The target was putative cysteine proteinase inhibitor 7 from rice (Oryza sativa subsp. japonica), or possibly one domain of it.

Target sequence: ATVGSWEPVDINDPHVQELGRWAVAEEDRGVAAGGLTFERVTDGEKQVVAGVNYRLTLEASSSGAKDGRYEAVVYEQDPRSNARKLVSFEPIH

The site lay across its β-strands and nearby loops. There the target offered nonpolar and aromatic side chains, including V49, V73, Y75 and V87, alongside the charged R55, E71, K85 and E90. The binder was a 69-residue helical miniprotein that faced this surface with its second and third helices.

Starting binder: SEEEEEKEIIREIIEILIDILKQFVSPDVAEDFKKDLEKLLDNGEWEQVYAFLRFIIEIIERKARRRSQ

Every effect described here rests on how a structure prediction model rated the interface, so structures and outcomes alike were computed, not measured. Each mutant was compared with its parent, the best design up to that point.

## D28Q, F52D and R62A

In the starting binder, D28 lay against target K85, F52 rested on target V49 and Y75, and R62 formed a salt bridge with target E71. The triple mutant ranked far lower and was dropped. It could not be placed reliably on the target. Putting a charge against a nonpolar patch was a plausible cause, though F52D was not tested alone.

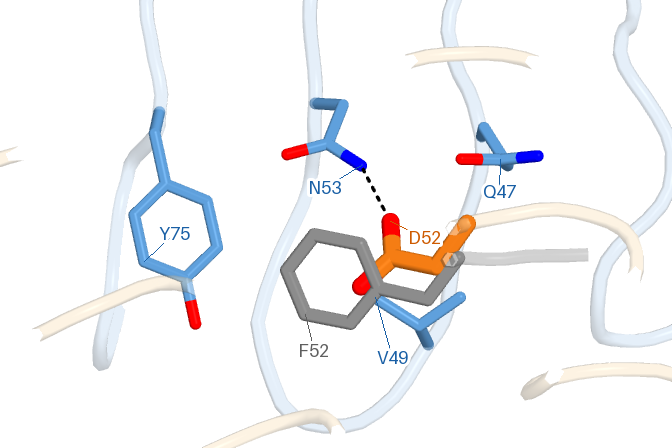
F52D near target V49 and Y75, with the old side chain in gray, the new one in orange and target residues in blue. Only one of the repeated predictions is pictured each time, with dashes for its possible hydrogen bonds; the discussion ignores those that don't recur across predictions.

## D32W

Binder D32, on helix 2, paired its charge with target K85. With tryptophan there, the design was predicted to bind more weakly, and the parent stayed. The ring touched target Q77, A83, R84 and K85, but binder D28, V29 and D36 each lost a contact, suggesting that its bulk displaced them.

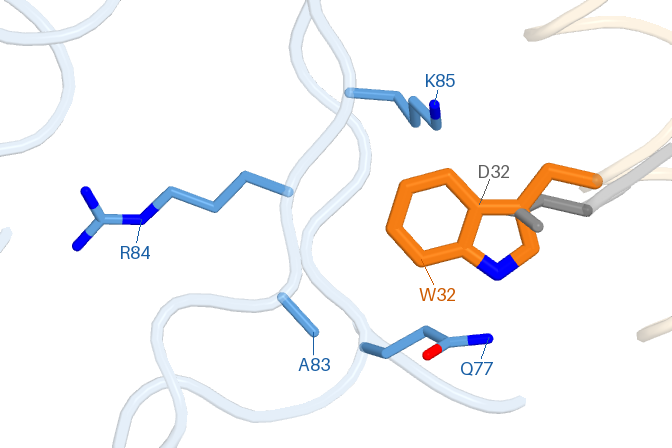
D32W with target Q77, A83, R84 and K85.

## K63N

On helix 3, binder K63 made a salt bridge to target E90. The asparagine mutant underperformed in silico and was set aside. N63 found no lasting partner, while binder F55 slipped off target V73. The shorter, neutral side chain probably could not reach this part of the sheet.

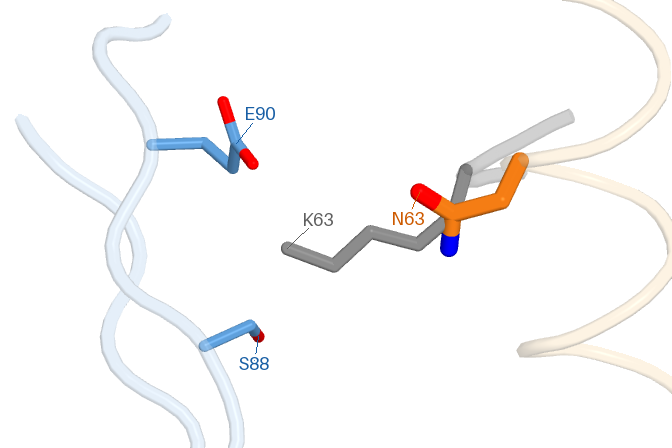
K63N beside target S88 and E90.

## D32A, F52L and K63A

These mutations removed the binder's salt bridges from D32 to target K85 and from K63 to target E90, plus the F52 ring over target V49 and Y75. The mutant was expected to be a much weaker binder and was discarded. A32 touched target Y75 and K85, L52 only grazed target N53 and Y75, and A63 held nothing. Shortening K63 had already been costly, but the blame could not be divided here.

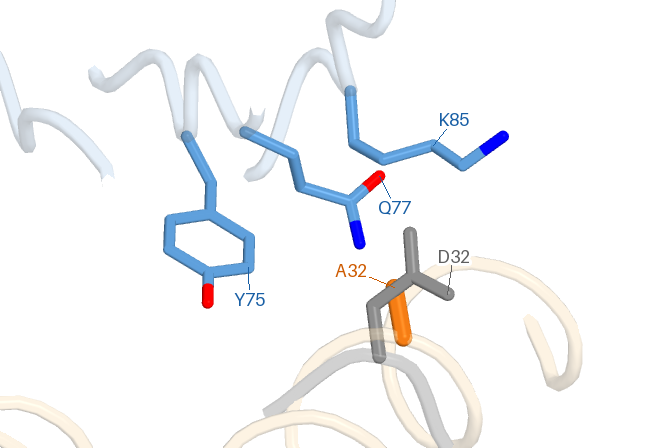
D32A with target Y75, Q77 and K85.

## I59V

Binder I59, on helix 3, only brushed target V87. Valine ranked higher, and this mutant became the parent. Although smaller, V59 settled against V87, and binder Q48 gained a hydrogen bond to the backbone of target V49. Trimming one carbon may have let the helix sit more snugly.

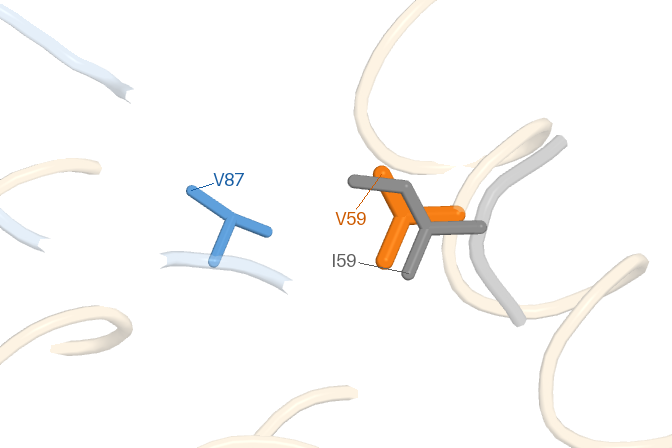
I59V next to target V87.

## D28E

Binder D28 leaned on target K85, and glutamate lengthened it without changing its charge. The mutant ranked lower and was not kept. E28 still met K85, but binder D32 no longer nestled against that lysine, and binder Q48 lost its backbone hydrogen bond. The extra length perhaps disturbed the fit nearby.

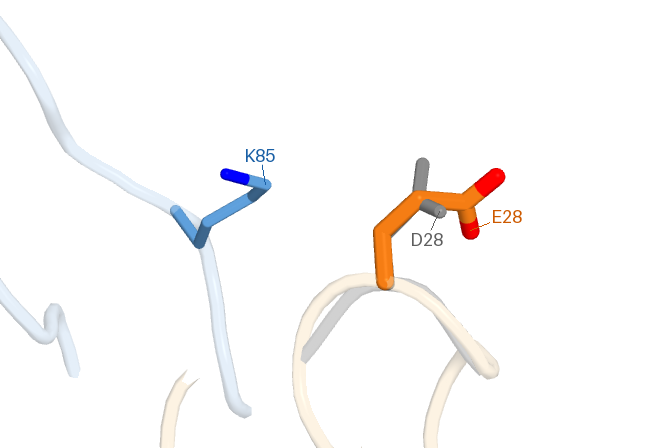
D28E beside target K85.

## D36W

From helix 2, binder D36 hydrogen-bonded to target Y75 and Q77 and touched target A50. The tryptophan mutant was predicted to bind far more weakly and was rejected. No dependable binding arrangement emerged. A large ring likely crowded this spot, and it could not accept hydrogen bonds as a carboxylate does.

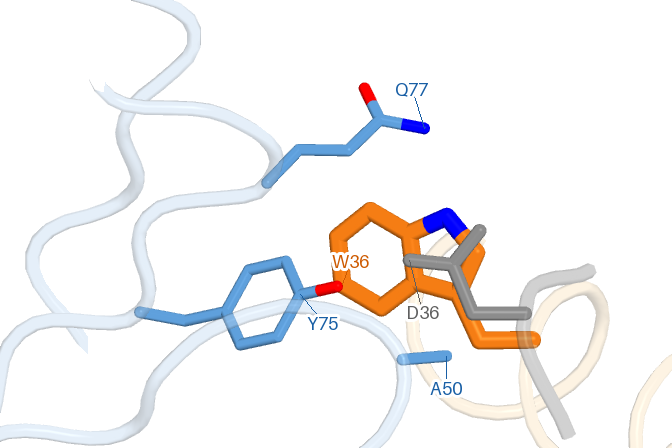
D36W among target A50, Y75 and Q77.

## E6R and V29T

Binder E6, on helix 1, had no stable contact with the target, whereas V29, on helix 2, touched target K85 and V87. The pair outperformed the parent in silico, and both were carried forward. R6 stayed off the interface, T29 kept only K85, and binder K63 gained a hydrogen bond to the backbone of target V87. That bond may have helped, but neither mutation could be credited alone.

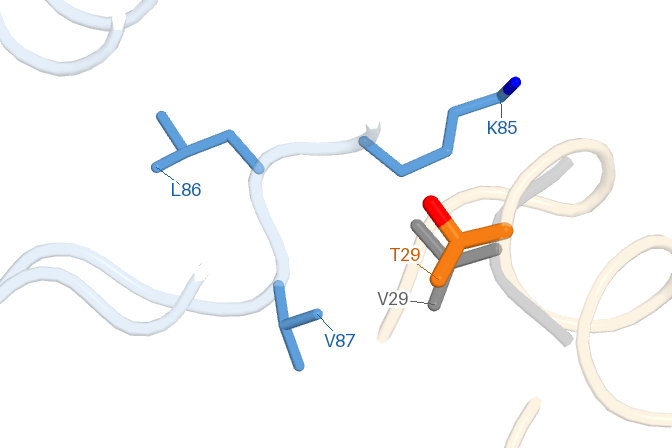
V29T with target K85, L86 and V87.

## D32A

In this parent, binder D32 touched target Q77 and formed a salt bridge with target K85. Alanine, now tried alone, ranked slightly higher and was kept. A32 sat against K85, so a small nonpolar contact apparently served at least as well as the charge pair, without tryptophan's bulk.

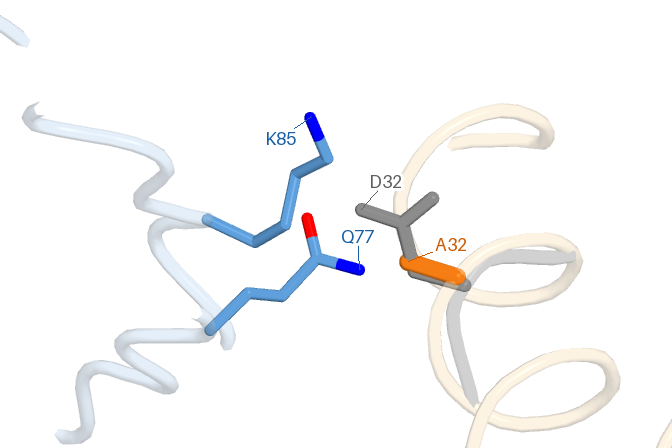
D32A near target Q77 and K85.

## F33Y, Q48K and R62K

Binder F33 lay on target Y75 and V87, and Q48 on target V3 and V49. Binder R62 paired with target E71 but sat near the like charge of target R55. The mutant was predicted to bind slightly more tightly and became the parent.

Y33 kept the ring contacts and added a hydrogen bond to target N53, while K48 bonded to the backbone of target V49. K62 retained the salt bridge without the close approach to R55. Any of these could have contributed.

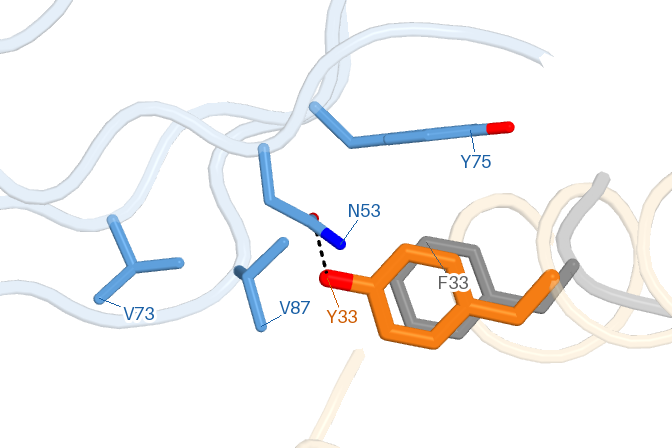
F33Y with target N53, V73, Y75 and V87.

## V25I, D28W and F52I

Binder V25, in a loop, skimmed target V87, while D28 met target K85 and F52 covered target V49 and Y75. This combination underperformed badly in silico and went no further. I25 remained marginal, W28 hardly reached K85, and I52 held only V49. Binder L40 also lost its contact with V49. Looser packing in several places was a possible cause.

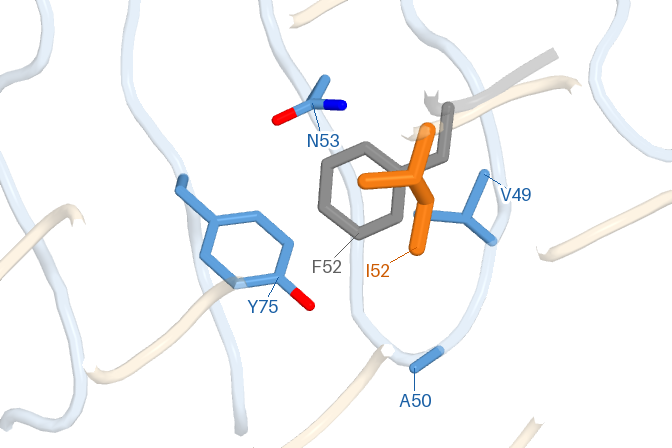
F52I with target V49, A50, N53 and Y75.

## E8R, K35E and F52L

Binder E8 and K35 had no steady partners on the target, and F52 still spanned target V49 and Y75. The mutant was expected to be a slightly stronger binder, so all three mutations stayed. R8 made no lasting contact, E35 grazed target Q77, and L52 rested on V49 alone. Binder V59 regained a lost contact with target V87, while binder K63 lost its salt bridge. These contacts did not clearly explain the gain, but the ring at 52 was evidently dispensable here.

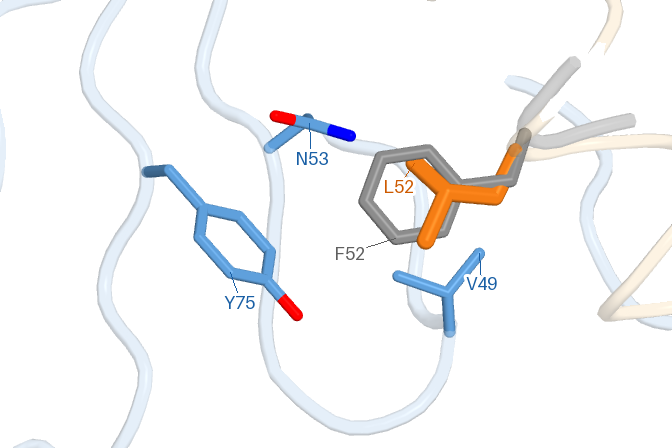
F52L near target V49, N53 and Y75.

## K48V

Binder K48 touched target V3 and V49 and hydrogen-bonded to the latter's backbone. Valine ranked about the same, so lysine remained. The new side chain kept both nonpolar contacts without the bond. Elsewhere, binder E35 gained a hydrogen bond to target Q77 and binder E58 lost its salt bridge to target R55, so gains and losses may have cancelled.

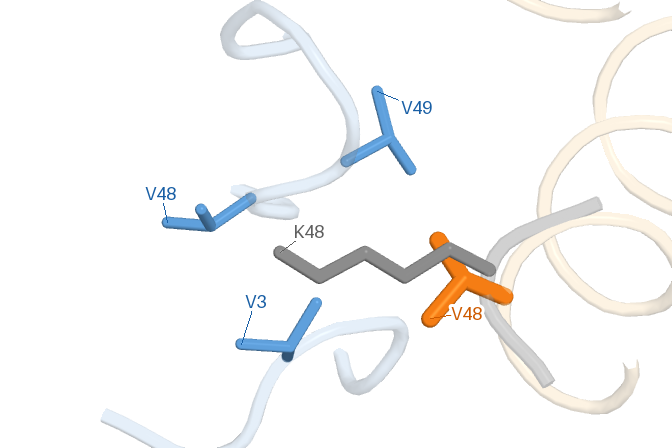
Binder K48V beside target V3, V48 and V49.

## L40F

Binder L40, on helix 2, fitted against the target loop residues V49 and A50. Phenylalanine ranked far lower and was not adopted. The prediction gave no trustworthy placement of the binder, possibly because the rigid ring was too large to fit beside the loop.

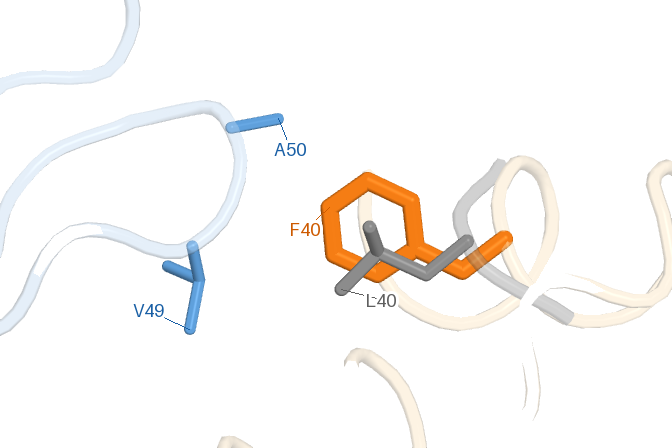
L40F with target V49 and A50.

## The resulting design

The best design overall carried E6R, E8R, V29T, D32A, F33Y, K35E, Q48K, F52L, I59V and R62K, and was predicted to bind far more tightly than the starting binder.

Final binder: SEEEERKRIIREIIEILIDILKQFVSPDTAEAYKEDLEKLLDNGEWEKVYALLRFIIEVIEKKARRRSQ

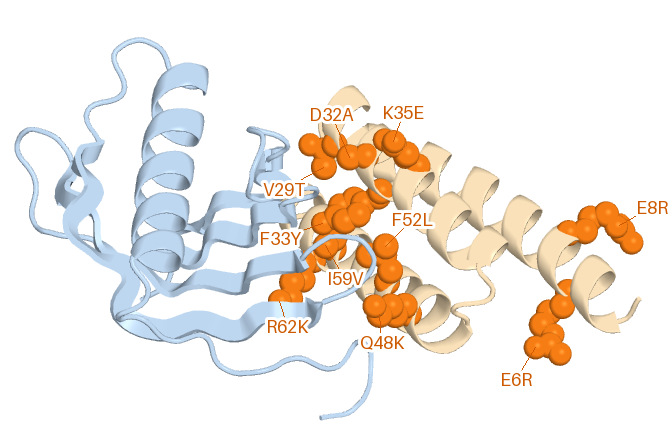
The final complex, with the target in pale blue, the binder in pale orange and side chains that differ from the start as orange spheres.

On binder helix 2, the predictions favored a small residue at 32, an aromatic ring at 33 over target Y75 and V87, aspartate at 36 to bond with target Y75 and Q77, and leucine at 40 against the target loop.

On helix 3, they favored leucine or phenylalanine at 52 over target V49, a compact valine at 59 on target V87, and a long lysine at 63, while 48 accepted either lysine or valine. Binder F55 covered target W6, N53 and V73, and binder E58 and R66 paired with target R55 and E90, though these positions were never varied.

The changes to avoid, by these predictions, were bulky rings at binder positions 32, 36 and 40, a longer side chain at 28, a shorter one at 63, and probably a charge at 52.